Student: The binder covers a patch of strands and neighbouring loops on a cysteine desulfurase from Lactobacillales.

The target sequence is: MAFTQTATLKNSNHVYRVSPTVKGYTLRDNGFVETKAGNFQLIRSLDDLVVGHRGLKLKVSVDKAMKQLKISTTTKDGLQTVQLYGNEKNAYAIEKLEFILEGLVERGVLEEV

The binder, a helical minibinder of 76 residues, starts as: SLEELEYVLEELEDLIDDEYLKKFKRYMENNPGFFDEEDIRMLDRVMKEKDYEKQKEALQKLIARLRQKIRERRAQ

Modelled complex:
């Protein structure tokens, strides 16, 4: 999956882009970590605290110019992508993912397009 | 799957940390039907390299090799 100006998860109705006003400190304040290549990455668990530990992760990557992004959902080890939308067993993970992404929009990291 | 491997190769190009390289090494070891000993040795060289530019070069060689193997499998 390559960096693009907008990102959407498969079968999602939500499309995101990097906020045009974002700063490096905004990314760091929201848990993004700078990679060796100079990009930024956020990894968050989508596990249900009560029901179980499937190990699903949300991964959001922002390029060094803060113009392009990638959004994926993965297995615990980060080696396989998982299709969340379209399977009712993923309802909690979807809810948590949307809560996280909505929070990133509210805090000026992303915009929903 | 081959799509799975392509995802991993793109993520390796971003090269976040050594933990992802370790996870990929375990993945290779668990899939000996696709990955051979040379693939593993090339990854070991990447993992041992401390100089970023040299590590990047070694990683690009490994990625190029693996992408070629993917193309060959898809042509079958």
């Amino acid at each position: 999956m390559a960096f693009t100006q907008t990102a959407t998860l498969k079968n999602s109705n939500h499309v995101y882009r990097v906020s045009p006003t974002v700063k490096g400190y905004t990314l760091r304040d929201n848990g993004f970590v700078e990679t060796k290549a100079g990009n930024f990455q956020l990894i968050r668990s989508l596990d249900d605290l009560v029901v179980g530990h499937r190990g699903l992760k949300l991964k959001v990557s922002v390029d060094k110019a803060m113009k392009q992004l990638k959004i994926s959902t993965t297995t615990k080890d980060g080696l396989q992508t998982v299709q969340l939308y379209g399977n009712e067993k993923n309802a909690y993970a979807i809810e948590k993912l949307e809560f996280i992404l909505e929070g990133l929009v509210e805090r000026g990291v992303l915009e929903e397009v | 799957s081959l799509e799975e491997l392509e995802y991993v190769l793109e993520e390796l190009e971003d090269l976040i940390d050594d933990e992802y390289l370790k996870k990929f090494k375990r993945y290779m070891e668990n899939n000996p039907g696709f990955f051979d000993e040379e693939d593993i040795r090339m990854l070991d060289r990447v993992m041992k390299e401390k100089d970023y530019e040299k590590q990047k070069e070694a990683l690009q060689k490994l990625i190029a090799r693996l992408r070629q193997k993917i193309r060959e499998r898809r042509a079958q």

How are its mutants judged?

Tutor: Each is compared with the parent sequence, meaning the best design so far. All structures and binding effects here are predicted, not measured. Residues belong to the binder unless marked as the target's.

Student: What do E10F, D14N and Y52N do together? E10 hydrogen-bonds to target M1's backbone, D14 grazes target T35, A37 and N39, and Y52 rests against target K36 and A37.

Tutor: The mutant comes out behind in the prediction, with no reliable placement on the target. No single mutation can be blamed.

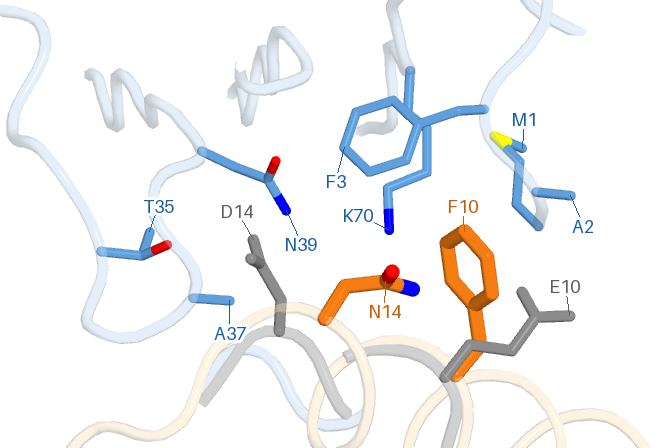
D14N and E10F overlaid on the parent's pose near target M1, T35, A37 and N39, with old side chains gray, new ones orange and target residues blue. In every panel, a dashed line is a polar contact in that particular model; the text follows the consensus of the predictions, so the two can differ.

Student: And E11P? In helix 1, E11 forms salt bridges with target K59 and K70.

Tutor: It falls behind, and its pose is uncertain. Proline removes the charge that pairs with those lysines and may also distort the helix.

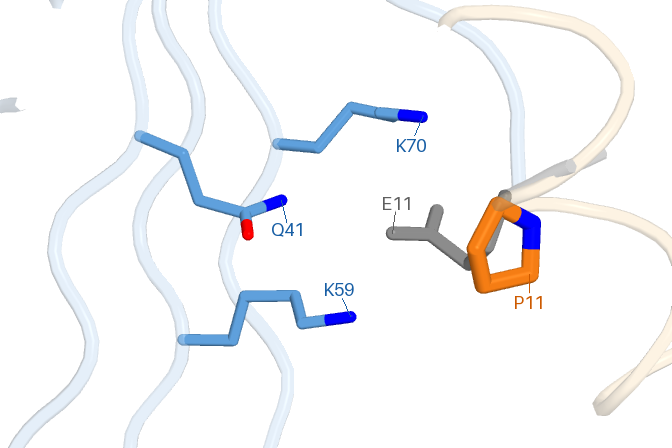
E11P overlaid on the parent's pose near target Q41, K59 and K70.

Student: E4, early in helix 1, touches and hydrogen-bonds to target Q80. What about E4N?

Tutor: That comes out ahead and joins the parent sequence. N4 still touches target Q80 and hydrogen-bonds to target T81's backbone and side chain, while Y7 gains packing against target S72. The shorter amide probably fits this polar loop better.

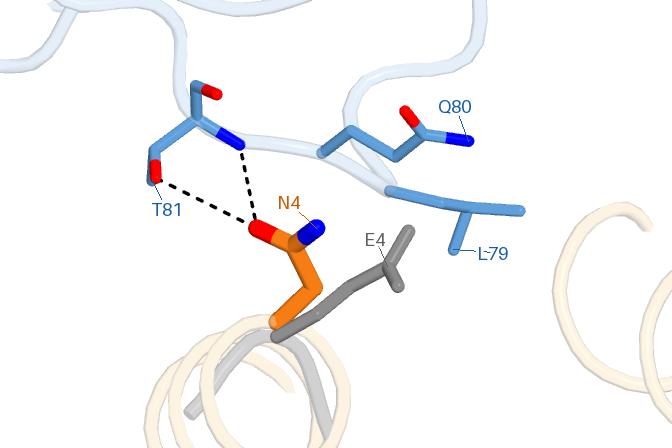
E4N beside target L79, Q80 and T81.

Student: How about L21G, K23R and A58L? Only K23, in helix 2, has a steady partner, target D77.

Tutor: The prediction puts them behind. R23 touches target D77 and L79. D14 gains a hydrogen bond to target N39 but loses target F3 and K70, and Y7 loses its new packing. Glycine may loosen helix 2, though its effect isn't isolated.

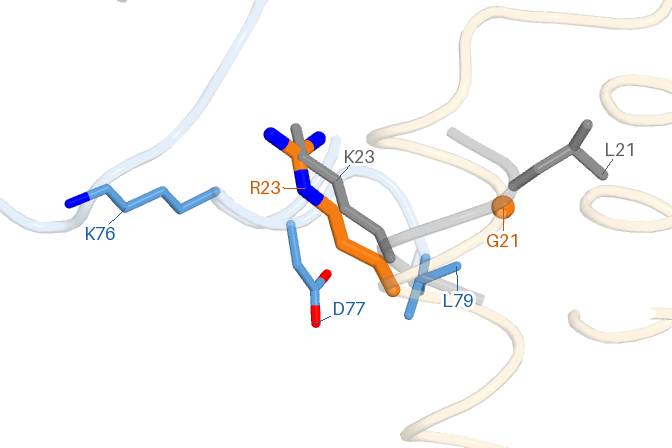
K23R and L21G with target K76, D77 and L79.

Student: Loop residue L15 lies against target T35, while target K36 pairs with D18 and touches Y52. What happens with L15M, D18K and Y52Q?

Tutor: This mutant lands far behind, without a dependable pose. K18 may repel target K36, but the other mutations could also contribute.

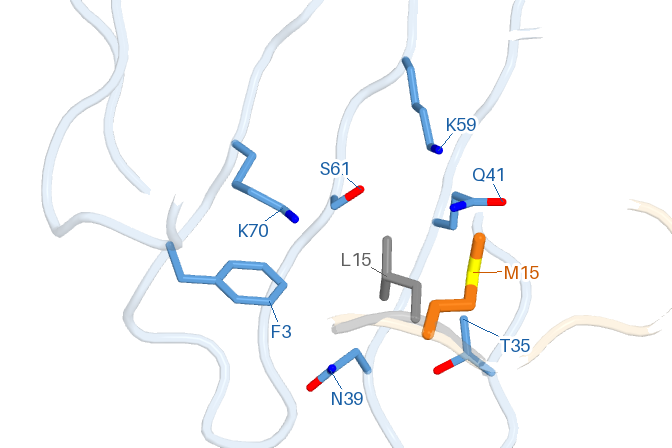
L15M overlaid on the parent's pose near target T35, N39 and Q41.

Student: What of E11R, I16Y and Y27W? E11 bridges the target's lysine pair, I16 touches target K36, and Y27 touches target L79.

Tutor: They come out far behind, and no clear binding arrangement emerges. Charge reversal at position 11 is one plausible cause.

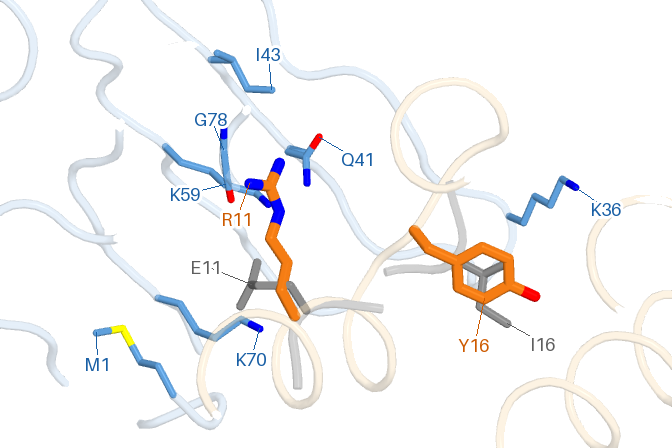
E11R and I16Y overlaid on the parent's pose near target K36, K59 and K70.

Student: And E11R alone, replacing the partner of target K59 and K70?

Tutor: Also far behind, with the pose unresolved. This mutation suffices for a large setback, probably by placing a positive charge beside two lysines.

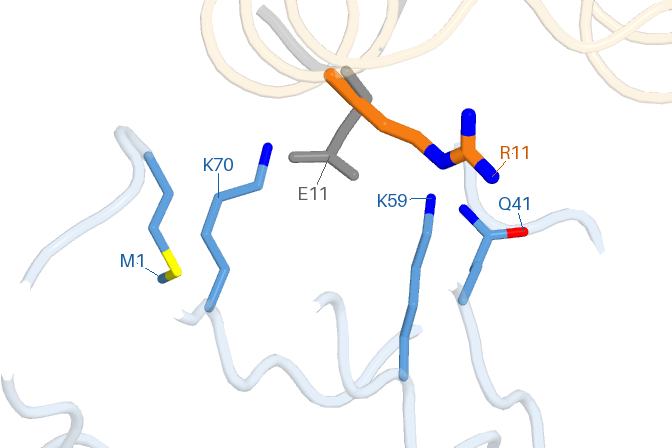
E11R overlaid on the parent's pose near target K59 and K70.

Student: D18, in helix 2, has a salt bridge to target K36. How does D18P fare?

Tutor: It comes out about level, so the parent sequence stays. P18 makes no lasting target contact, suggesting the bridge is dispensable. Proline is often tolerated near the start of a helix.

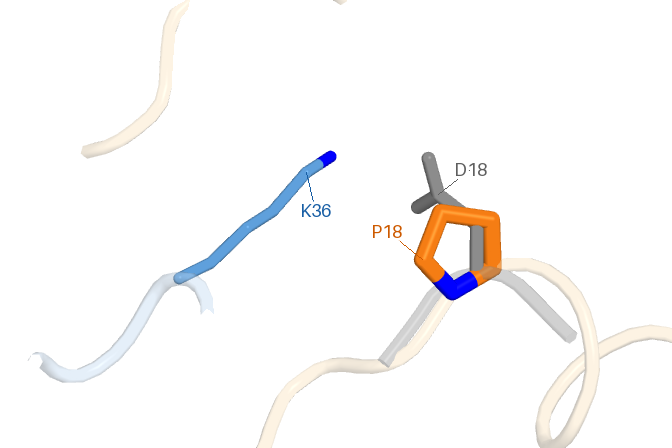
D18P beside target K36.

Student: What about N4E, E10S and K23R? N4 contacts target Q80 and T81, E10 target M1, and K23 target D77.

Tutor: The combination drops far behind and cannot be placed reliably. Undoing the favorable E4N likely contributes, but may not explain the whole drop.

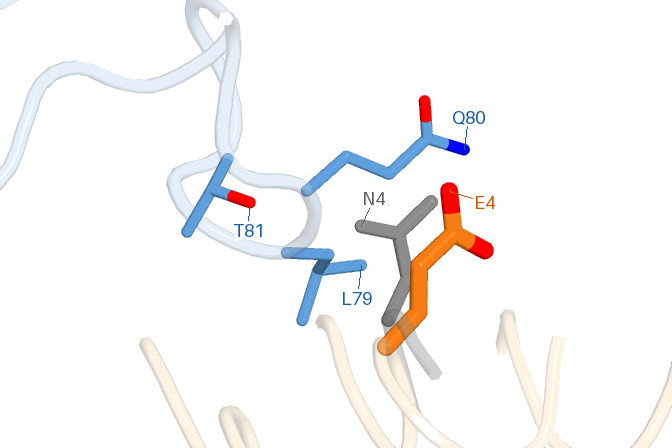
N4E beside target L79, Q80 and T81.

Student: And K23R by itself, where lysine rests on target D77?

Tutor: It comes out ahead and enters the parent sequence. R23 touches the same aspartate, so the contacts don't explain the gain. The earlier setbacks involving K23R probably arise from its companions.

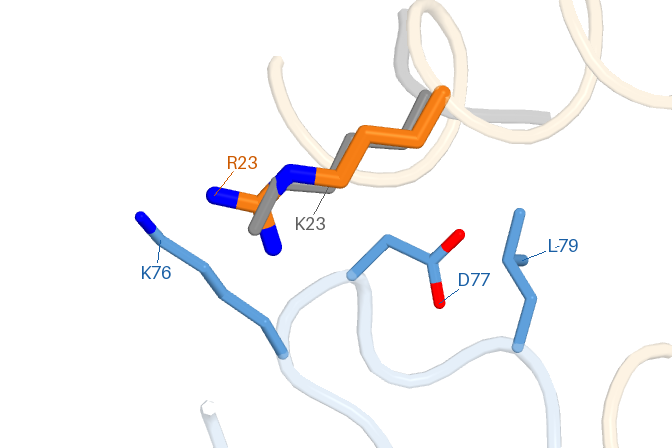
K23R beside target K76, D77 and L79.

Student: Q68, in helix 4, has no steady target partner. What does Q68R do?

Tutor: The prediction is about even, and Q68 stays. R68 has no partner either. Elsewhere, R23 gains a hydrogen bond to target D77's backbone, and L15 loses touch with target Q41.

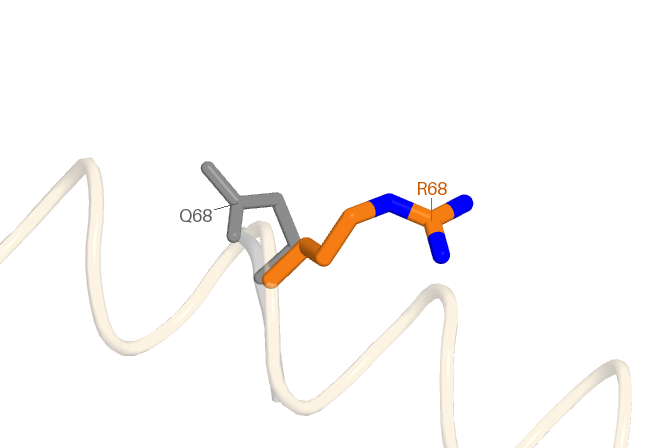
Q68R, with no target residue close enough to draw.

Student: In the parent sequence, L15 sits against target T35 and Q41. What about L15A?

Tutor: It finishes roughly level and isn't kept. A15 retains only target T35, so leucine's bulk seems unnecessary.

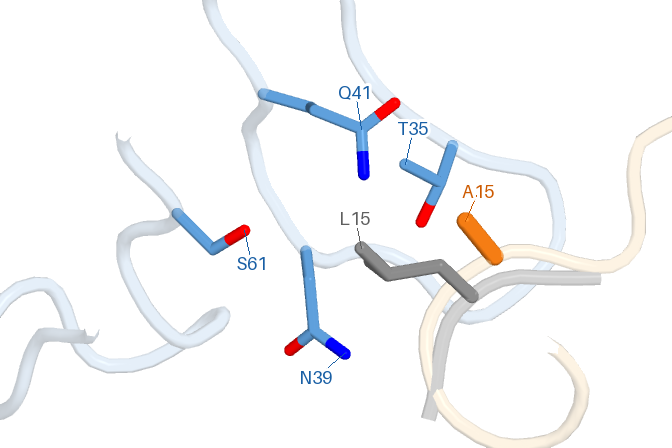
L15A near target T35, N39 and Q41.

Student: And Y52Q, where the helix 4 tyrosine leans on target K36?

Tutor: That comes out behind. Q52 only brushes the lysine, although L15 gains a backbone hydrogen bond with it, I16 touches target A37, and R23 bonds to target D77's backbone. An aromatic ring probably supports the lysine's hydrocarbon stem better.

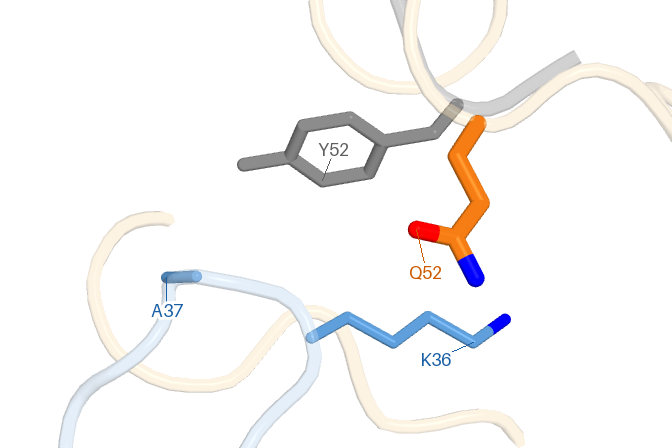
Y52Q beside target K36 and A37.

Student: What about E10S, E13L and Q55W? E10 bonds to target M1's backbone, loop residue E13 has no steady partner, and Q55 in helix 4 hydrogen-bonds to target K36.

Tutor: They come out far ahead, and all three join the parent sequence. S10 keeps the contacts with target M1, L13 grazes target A37, and W55 lies against target K36. D14 gains hydrogen bonds to target T35 and N39, while giving up its backbone bond to the latter, its contact with target F3 and its salt bridge to target K70. Tryptophan packing and the rearranged loop contacts may both help, but no mutation can take sole credit.

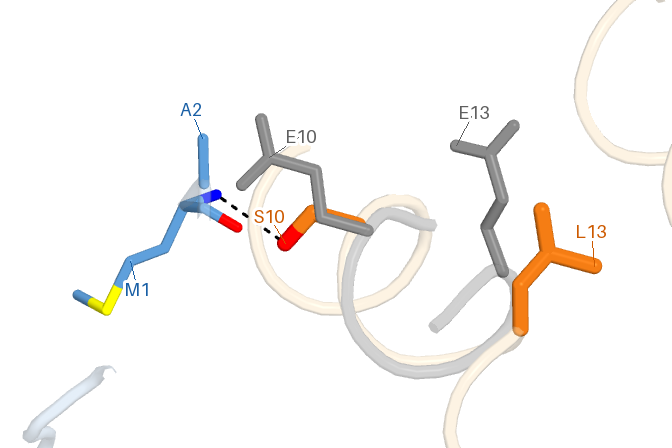
E10S and E13L with target M1 and A2.

Student: L15 now shares a backbone-to-backbone hydrogen bond with target K36. How does L15K do?

Tutor: It ends up far behind, although that bond survives. Since alanine is tolerated in an earlier parent sequence, the likely problem is added positive charge near a lysine-rich surface.

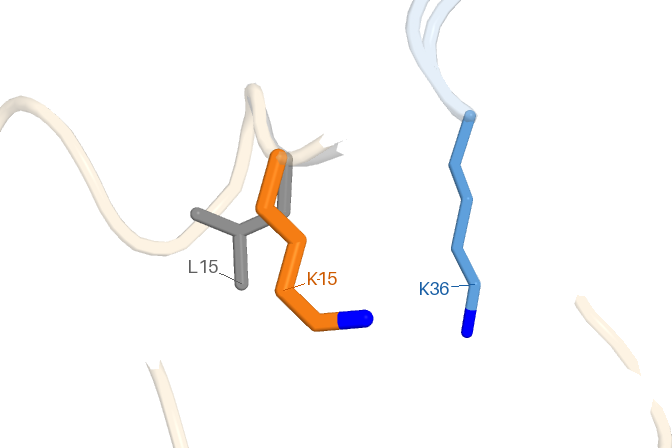
L15K beside target K36.

Student: D14 hydrogen-bonds to target T35 and N39, and through its backbone to target Q41. What about D14Y?

Tutor: The prediction places it far behind. Y14 keeps the backbone bond and touches target F3, but the other hydrogen bonds vanish. A bulky ring probably cannot replace a small carboxylate among these polar residues.

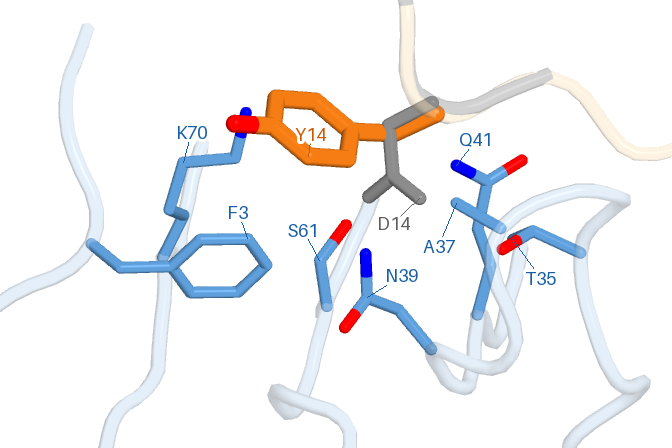
D14Y among target F3, T35, N39 and Q41.

Student: And I16Y, where the loop isoleucine now nestles against target V33 and T35?

Tutor: That mutant trails far behind. Y16 contacts target K36 instead, suggesting that the ring fits poorly where the compact, branched side chain sits.

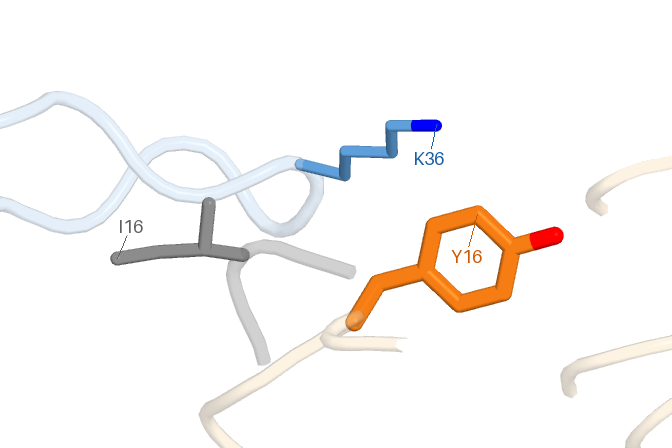
I16Y beside target K36, with the parent overlaid on the mutant's pose.

Student: What does E11Q do, given E11's salt bridges to target K59 and K70?

Tutor: It comes out behind. Q11 manages a hydrogen bond to target K59, while N4 loses its bond to target T81's side chain and S10 its bond to target M1. Glutamine is similar in shape but neutral, so charge appears to matter.

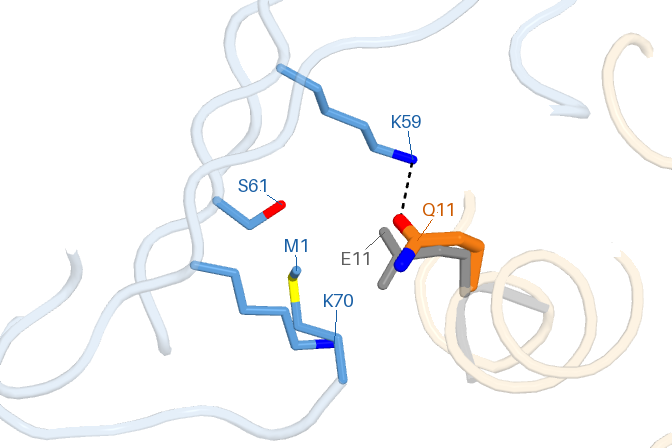
E11Q near target M1, K59, S61 and K70.

Student: Which design is best overall?

Tutor: The one carrying E4N, E10S, E13L, K23R and Q55W. It comes out far ahead of the start, with a confidently predicted interface.

Its sequence is: SLENLEYVLSELLDLIDDEYLKRFKRYMENNPGFFDEEDIRMLDRVMKEKDYEKWKEALQKLIARLRQKIRERRAQ

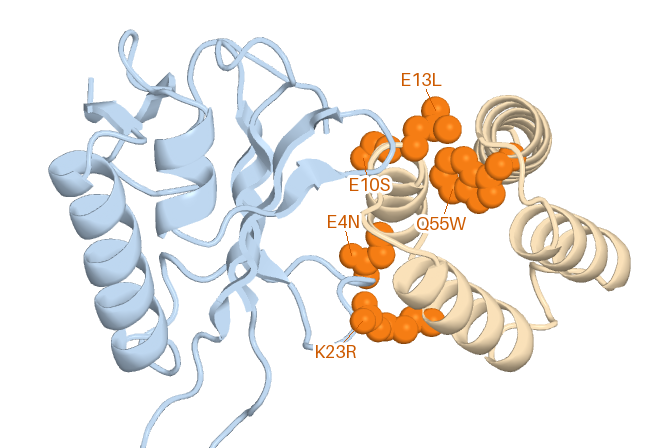
The final complex, with the target pale blue, the binder pale orange and side chains that differ from the start as orange spheres.

Student: So what does this target want from a binder?

Tutor: The predictions favor a negative charge at position 11 facing target K59 and K70, aspartate at 14 bonding to target T35 and N39, and a compact hydrophobic residue at 16 against target V33 and T35. They prefer asparagine at 4 beside target T81, arginine at 23 beside target D77, and an aromatic ring at 52 against target K36. W55 is favored as a set with S10 and L13.

Y7 on the target's strands and V8, Y20 and Y27 around target L79 also form the interface, though none is varied alone. Positions 18 and 68 appear more forgiving.

The changes to avoid, by these predictions, are positive charge at 11 or 15, proline or glutamine at 11, tyrosine at 14 or 16, and glutamine at 52.